The target is a bacterial four helix bundle protein.

Target sequence: MFDFEKFEVYKKAKLFFNDITTFLEESKRLNNRISDQLYRAALSIPLNIAEGAGRYSKPDKRNFYTIARGSVFECTAIIDILHDKDMLSQNQKEEYYNKLEELSKMLSGLINSLR

Starting minibinder sequence: SREERIKRNAGELVDVLRENPGSPPRAFVDLVDQLYEDGKLSYKEMIRIHKLYINNPPDPDDEESLEEFEEKIEDALRAS

Computed backbone of the complex, before any changes:
């Protein structure tokens, strides 16, 4: 696996995090607890990718990428809850799910490459 | 003074990057979070600094890059 693939997933994770912060800034009706939970889950994705990229051992790298993928799943769950509460549209949910699915697939590929 | 605290907080944040050149992201984010929990940063300031680092991380091996980043942190802390 090439290091630039890690950069690509990191770049996409940063874009998703920025999209989420924009959404949260525009969503005046969200309570602070839900907003903070989504914010921190979204931030955790690029941070754990960066941590894994800086590690030397395959088990360490795999652990951090696994944590990043867990944060992708947490963002997915929170987006679903927000949609159920009518805090985002069906189109917004689908756009976020597409980005989160892509991140999940890329992270799964990285994790599998480190077995 | 406020300006002295801004310079102190920005310096501490960049020092974490100097002290952890191999793997700085967690240590930096942890210190930002601690400053927020200690009441030294507002929630809005914490978000600004997180976004600064995520989007434009300095090169930890380049002192000019670190000094430039320190100035960006100071500017973020001066903003209302």

All structures and outcomes described here are computed predictions, and none has been measured.

## Round 1: H50Q

His50, on the binder's third helix, hydrogen bonds to the target's Tyr39 and rests against its Leu43. With H50Q the design ranks worse, so the starting sequence remains the working design.

Gln50 touches both residues but makes no hydrogen bond. The binder's Met46 picks up contact with Tyr39, while its Lys51 loses a contact with target Phe17 and a hydrogen bond to target Thr21. In this setting, the flexible amide seems to seat the helix less well than the ring.

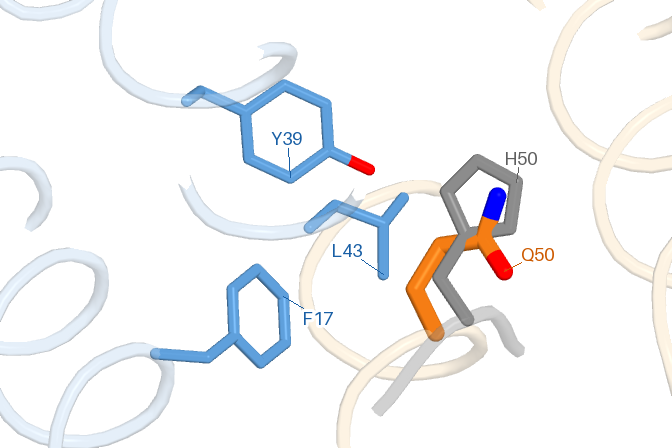
H50Q near the target's Phe17, Tyr39 and Leu43, with the old side chain in gray, the new one in orange and target residues in blue. Throughout, dashed lines are the polar contacts of just the one model drawn; the discussion ignores those that don't recur across predictions.

## Round 2: Y43V

Y43V replaces a tyrosine on the binder's third helix that hydrogen bonds to the target's Asp36. The variant ranks lower and is set aside.

No reliable bound arrangement emerges. Valine is much shorter and has no hydroxyl, so it probably leaves the aspartate without its partner.

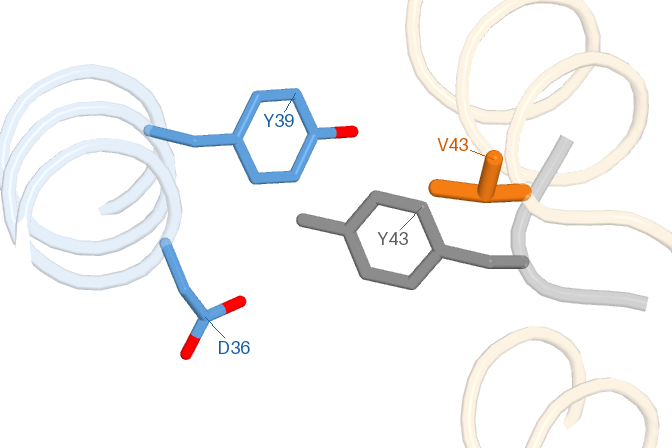
Y43V beside the target's Asp36 and Tyr39.

## Round 3: M46F

The binder's Met46, also on helix 3, only grazes the target's Arg40. Swapping it for phenylalanine ranks far worse, and methionine stays.

The prediction cannot place this binder with confidence. A rigid ring may be hard to fit where a flexible chain lay between the helices, even though that chain made little contact.

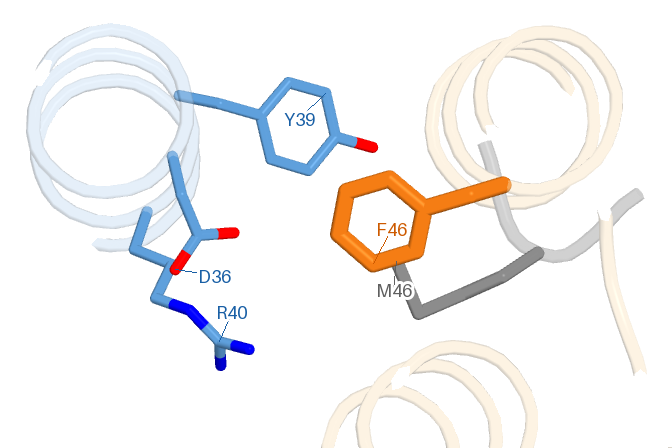
M46F with the target's Asp36, Tyr39 and Arg40.

## Round 4: L17I

Leu17 sits on the binder's first helix and has no lasting contact with the target. L17I ranks about the same, and the working design keeps leucine.

Ile17 also stays clear of the target. A similar hydrophobic side chain away from the interface would be expected to change little.

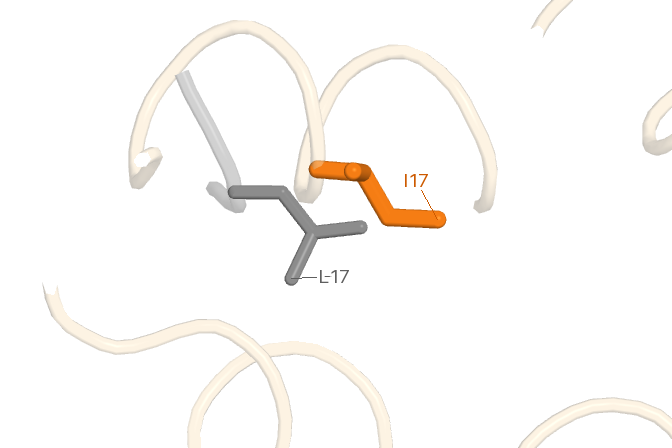
L17I, with no target residue near enough to draw.

## Round 5: R26K, D33E, N55R

On the binder's second helix, Arg26 lies against target Leu47 and Asp33 forms a salt bridge with target Arg40. On its third, Asn55 hydrogen bonds to target Asn18. Together, R26K, D33E and N55R rank far lower, and none is kept.

The binding geometry becomes uncertain. The first two swaps preserve charge but alter reach, and the third puts a long cation in place of a small amide. Any of these could upset a polar contact, and their effects cannot be separated.

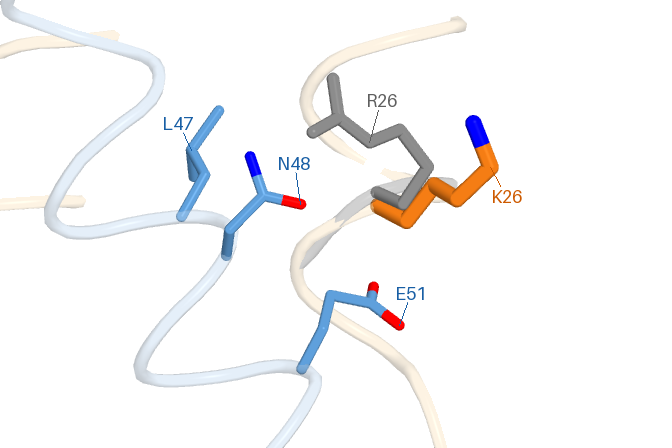
R26K near the target's Leu47, Asn48 and Glu51, with the variant laid onto the earlier design's pose.

## Round 6: V29L, M46Q, K51Y

The binder's Val29, on helix 2, touches target Leu47, and its Met46 brushes target Arg40. Its Lys51, on helix 3, lies along the target's Phe17 and Thr21, hydrogen bonding to the threonine and pairing with target Glu25. The combination of V29L, M46Q and K51Y ranks far worse and is dropped.

No dependable complex is predicted. Tyrosine cannot supply the lysine's salt bridge, and leucine adds bulk at a hydrophobic contact, but no single swap can be blamed.

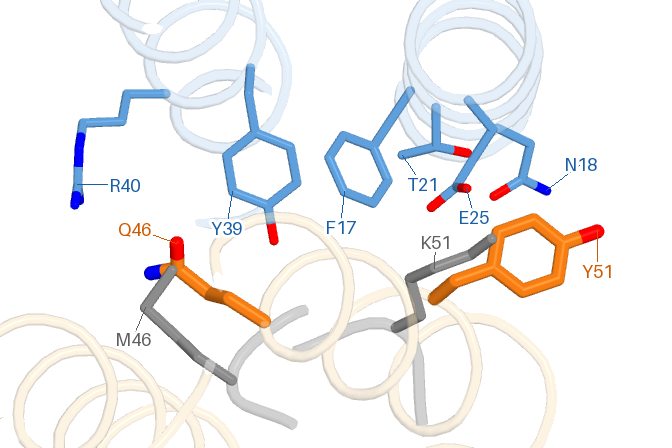
K51Y and M46Q with the target's Phe17, Asn18, Thr21, Glu25, Tyr39 and Arg40.

## Round 7: L31K

Leu31 belongs to the binder's second helix and makes no consistent contact with the target. L31K ranks higher and joins the working design.

Lys31 does not engage the target either, so contacts do not explain the gain. Lysine may better suit the binder's own surface or charge balance.

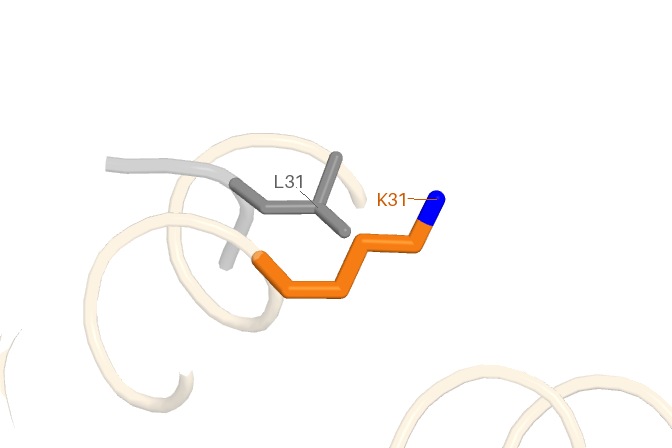
L31K, with no target residue within drawing range.

## Round 8: Y43F, K51H, I54V

All of these swaps fall on the binder's third helix. Tyr43 hydrogen bonds to target Asp36, Lys51 touches target Thr21 and pairs with Glu25, and Ile54 nestles among the target's Lys14, Phe17 and Leu43. With Y43F, K51H and I54V the design ranks far lower, so the working design stands.

The binder's placement is now unreliable. Each swap removes something: a hydroxyl, a dependable positive charge or a methyl group. Small losses along one helix may add up, though their shares are unknown.

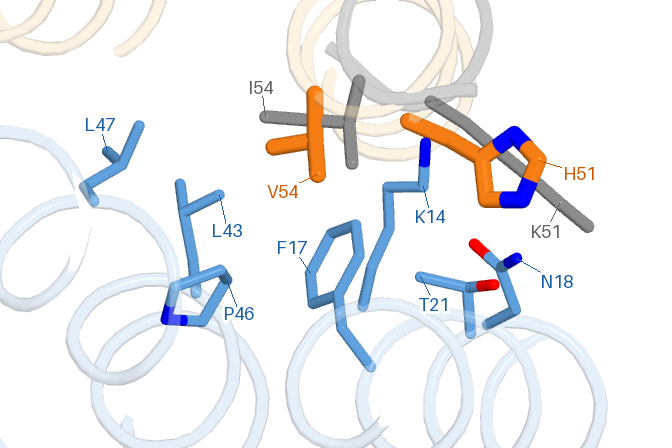
I54V and K51H among the target's Lys14, Phe17, Asn18, Thr21, Leu43, Pro46 and Leu47.

## Round 9: D33I

The binder's Asp33 forms a salt bridge from helix 2 to the target's Arg40. D33I ranks far worse, and aspartate is retained.

Ile33 hardly reaches the arginine, which pairs with the binder's Glu37 instead. Binder residues Val29 and Met46 gain contacts with target Leu43 and Tyr39 respectively, but the hydrogen bond from binder Tyr43 to target Asp36 disappears. The substitute salt bridge apparently cannot make up for the original polar arrangement.

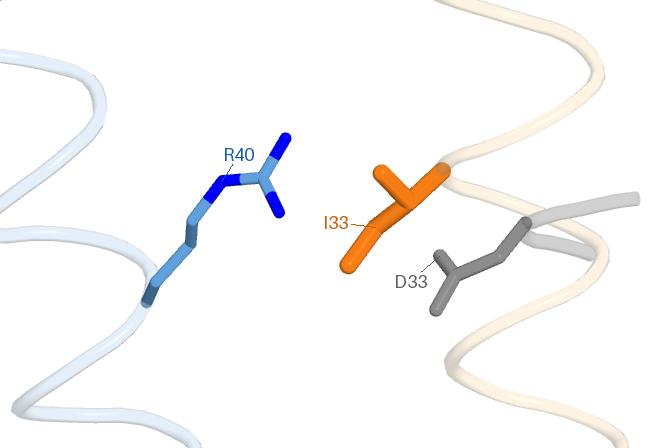
D33I facing the target's Arg40.

## Round 10: G22D, R26P, D33G

Gly22, in the loop before the binder's second helix, has no regular target contact. Arg26 touches target Leu47 and in this design hydrogen bonds to target Asn48, while Asp33 pairs with target Arg40. Combining G22D, R26P and D33G ranks far lower, and all are discarded.

No trustworthy pose is found. Proline and glycine give up the polar side chains and can both disturb a helix, which is a plausible cause. The effect of Asp22 cannot be read separately.

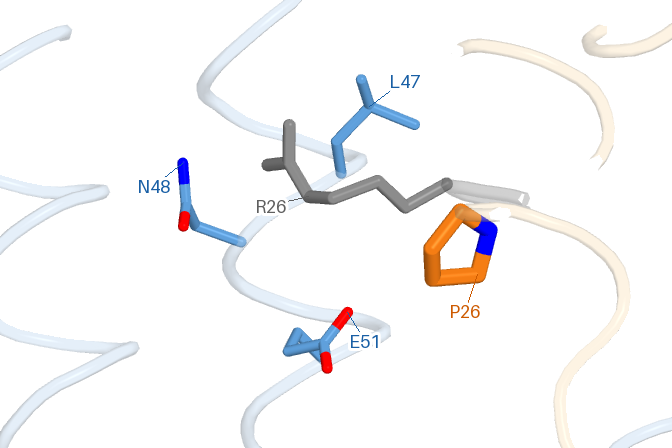
R26P by the target's Leu47, Asn48 and Glu51, with the variant superimposed on the earlier design's pose.

## Round 11: G22D, I47M, P57I

The binder's Gly22 makes no sustained target contact, and its Ile47, on helix 3, leans on target Tyr39. Pro57, in the loop after that helix, skims target Glu5. The design with G22D, I47M and P57I ranks better, and all three carry forward.

Asp22 lightly touches the target's Arg55, Met47 keeps the Tyr39 contact, and Ile57 grazes the target's Tyr10 and Ala50. The binder's Ser23 also gains a hydrogen bond to Arg55, and its Ile54 reaches target Pro46. An acid near the arginine and a more adaptable hydrophobic loop could both help, but the credit belongs to the set.

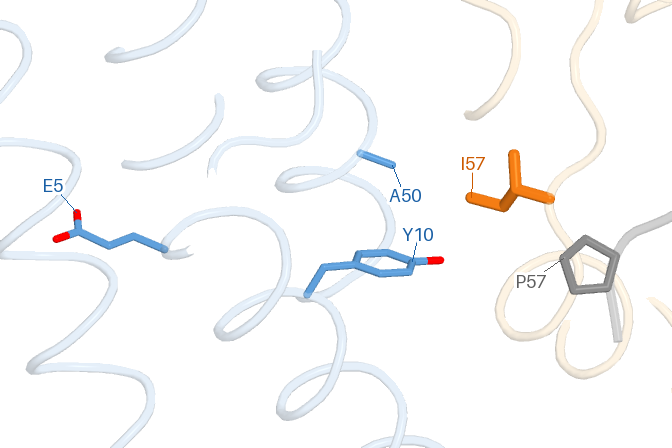
P57I near the target's Glu5, Tyr10 and Ala50.

## Round 12: D22E

Asp22 in the binder's loop makes only slight contact with target Arg55. D22E leaves the ranking essentially unchanged, so aspartate stays.

Glu22 touches the arginine just as lightly. This loose contact seems indifferent to the length of the acid.

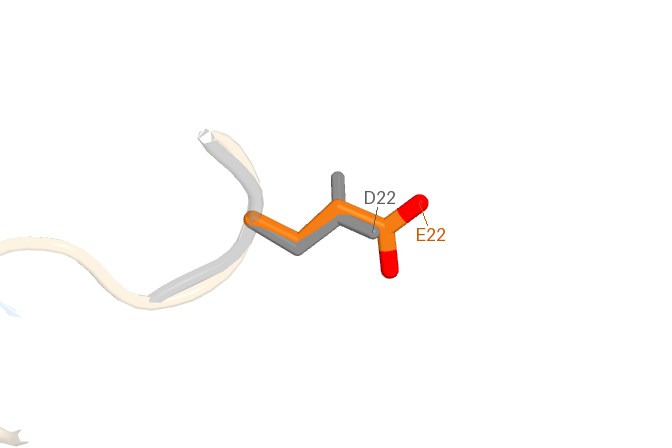
D22E, with no target residue close enough to show.

## Round 13: H50Q

In the current working design, the binder's His50 contacts the target's Tyr39 and Leu43 and hydrogen bonds to the tyrosine. Here H50Q ranks far worse and is not adopted.

Gln50 retains only the Leu43 contact, while the binder's Met46 moves against Tyr39. Farther away, binder Ser23 loses its hydrogen bond to target Arg55, and binder Pro25 leaves target Ala50. As in round 1, the loss at Tyr39 comes with changes elsewhere, suggesting a shift in how the binder sits.

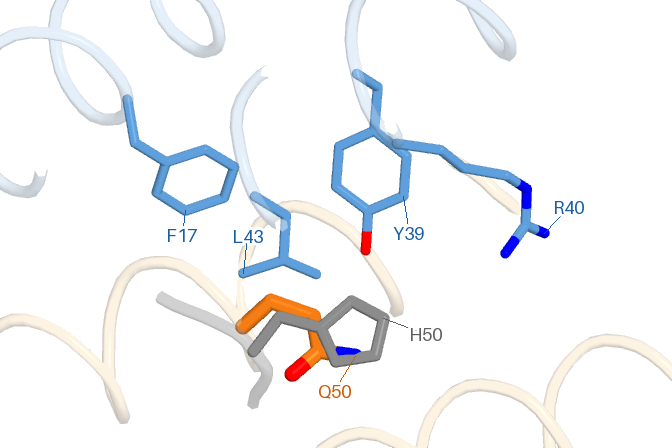
H50Q with the target's Phe17, Tyr39, Arg40 and Leu43.

## Round 14: P25A, Y43L, H50Q

Pro25, at the start of the binder's second helix, fits against the target's Leu47, Ala50 and Glu51. The binder's Tyr43 and His50 hydrogen bond to target Asp36 and Tyr39 respectively. P25A, Y43L and H50Q together rank far lower, leaving the working design as it is.

The complex cannot be modelled confidently. H50Q alone already ranks far lower in this background, so the cost of losing the proline ring or the tyrosine hydroxyl is unclear.

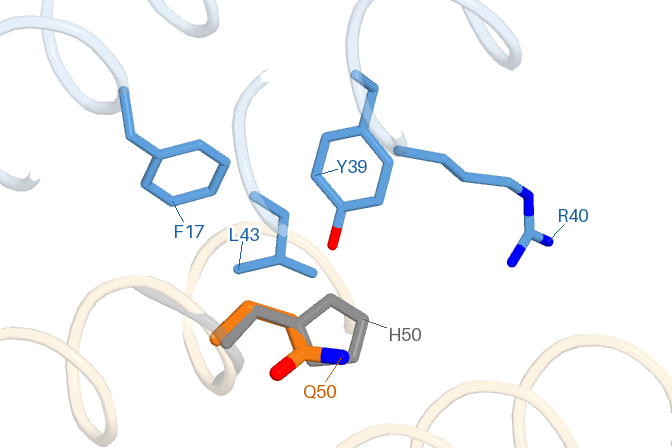
H50Q amid the target's Phe17, Tyr39, Arg40 and Leu43.

## Round 15: R26H, I49V, H50Q

The binder's Arg26 now holds the target only through a backbone hydrogen bond to Glu51. On helix 3, Ile49 has no persistent target contact, and His50 touches target Tyr39 and Leu43, hydrogen bonding to the former. With R26H, I49V and H50Q the design ranks higher and becomes the working design.

His26 settles against the target's Leu47, Glu51 and Phe64, keeps the backbone bond, and adds hydrogen bonds to target Asn48 and Glu51. Val49 stays off the target, and this time Gln50 hydrogen bonds to Tyr39. Binder Ile54 gains contacts with target Phe17 and Leu47, and binder Asn55 with target Lys14, although the bond from binder Ser23 to target Arg55 is lost. The compact polar ring at position 26 may seat the binder in a way that accommodates glutamine at 50.

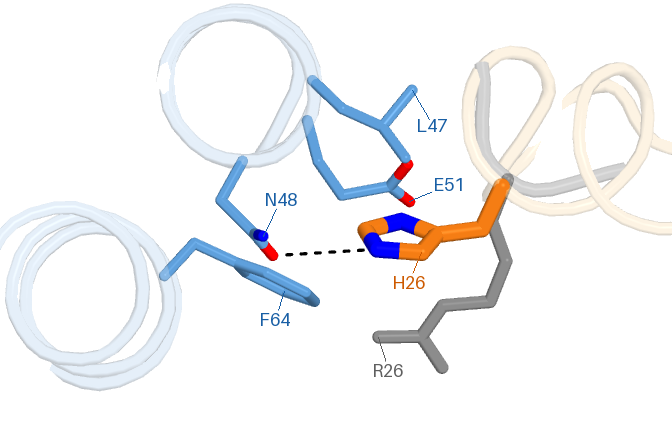
R26H with the target's Leu47, Asn48, Glu51 and Phe64.

## Round 16: H26R

The binder's His26 touches the target's Leu47, Glu51 and Phe64 and hydrogen bonds to Asn48 and Glu51. H26R restores the original residue while leaving Val49 and Gln50 in place. It ranks far worse, and histidine remains.

Arg26 keeps only the Leu47 contact and the backbone bond to Glu51. Binder Gln50 gains contact with target Leu43, but binder Pro25 leaves target Leu47 and Ala50, and binder Ile57 leaves target Tyr10. This single reversal ties the previous gain to His26. The site appears to favor a ring that both packs and hydrogen bonds over a long cation, despite the nearby glutamate.

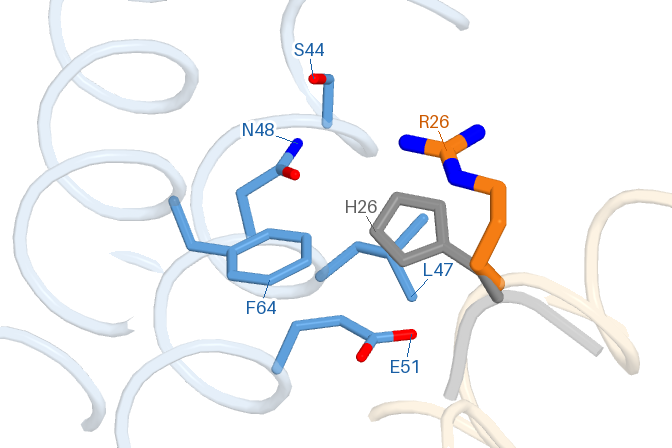
H26R near the target's Ser44, Leu47, Asn48, Glu51 and Phe64.

## Round 17: V16A, V32A

Val16 on the binder's first helix and Val32 on its second both lack stable target contacts. V16A with V32A ranks better, and both swaps are kept.

Neither alanine engages the target, and binder His26 loses its contact with target Phe64, so the interface offers no explanation. Alanine favors helices more than valine does, which may help the binder's own fold.

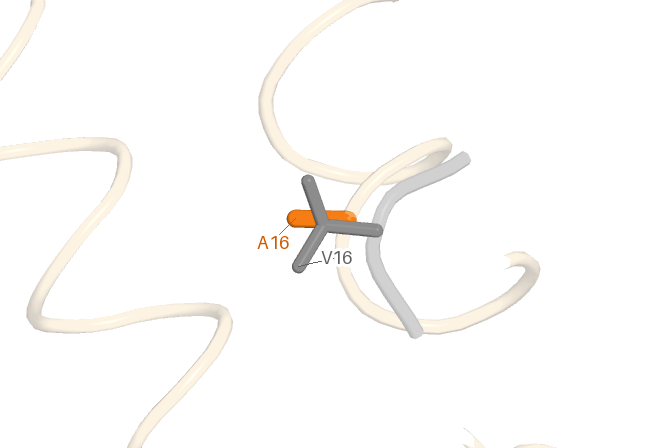
V16A, with no target residue close enough to appear.

## Round 18: I57M

Ile57, in the loop after the binder's third helix, now rests on the target's Phe4. I57M ranks about level, and isoleucine stays.

Met57 keeps that contact and reaches target Ala50, while binder Pro25 loses its own contact with Ala50. The gain and loss may simply cancel.

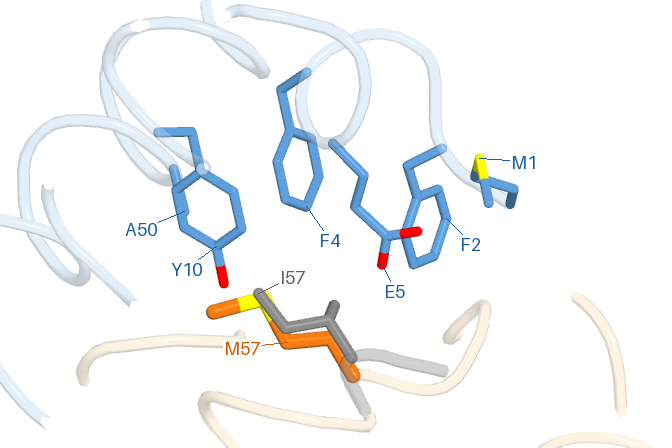
I57M among the target's Met1, Phe2, Phe4, Glu5, Tyr10 and Ala50.

## What the predictions favor

The best design overall is the one from round 17, carrying V16A, G22D, R26H, L31K, V32A, I47M, I49V, H50Q and P57I. It ranks far better than the start, and its interface is predicted with confidence.

Final sequence: SREERIKRNAGELVDALRENPDSPPHAFVDKADQLYEDGKLSYKEMMRVQKLYINNIPDPDDEESLEEFEEKIEDALRAS

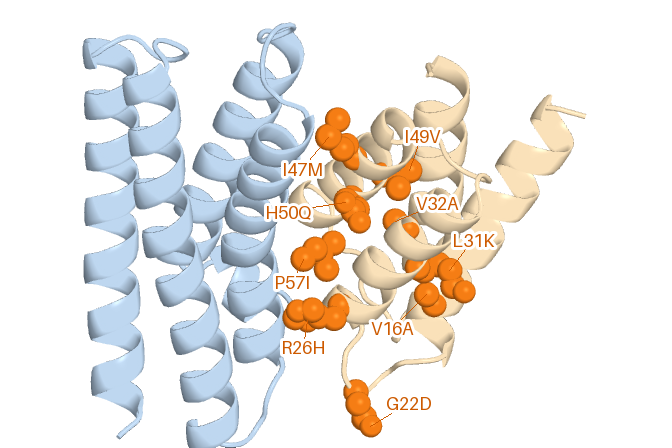
The final complex, with the target in pale blue, the binder in pale orange and side chains that differ from the start as orange spheres.

The predictions favor a hydrophobic center with well-matched polar contacts around it. The binder's Pro25, His26 and Val29 gather around target Leu47, while binder Ile54 covers the target's Lys14, Phe17, Leu43, Pro46 and Leu47. Histidine at 26, which also hydrogen bonds to target Glu51, is the best-supported gain at the interface. Just before it, binder Ser23 hydrogen bonds to Glu51 as well, and Asp22 makes a backbone hydrogen bond with target Arg55.

The binder is also best served by an acid at 33 for target Arg40 and a tyrosine at 43 for target Asp36. Target Tyr39 takes a hydrophobic neighbor at 47 and a hydrogen-bonding partner at 50, where glutamine was favored only alongside His26. Binder Lys51 and Asn55 hydrogen bond to target Thr21 and Asn18 respectively, though they were changed only in combinations.

The swaps to avoid are a hydrophobic residue at 33, a small nonpolar one at 43, phenylalanine at 46 and a return to arginine at 26. There is more freedom at 22, which accepts either acid, and at 57, which accepts isoleucine or methionine. Away from the interface, the predictions also favor lysine at 31 and the pair of alanines at 16 and 32.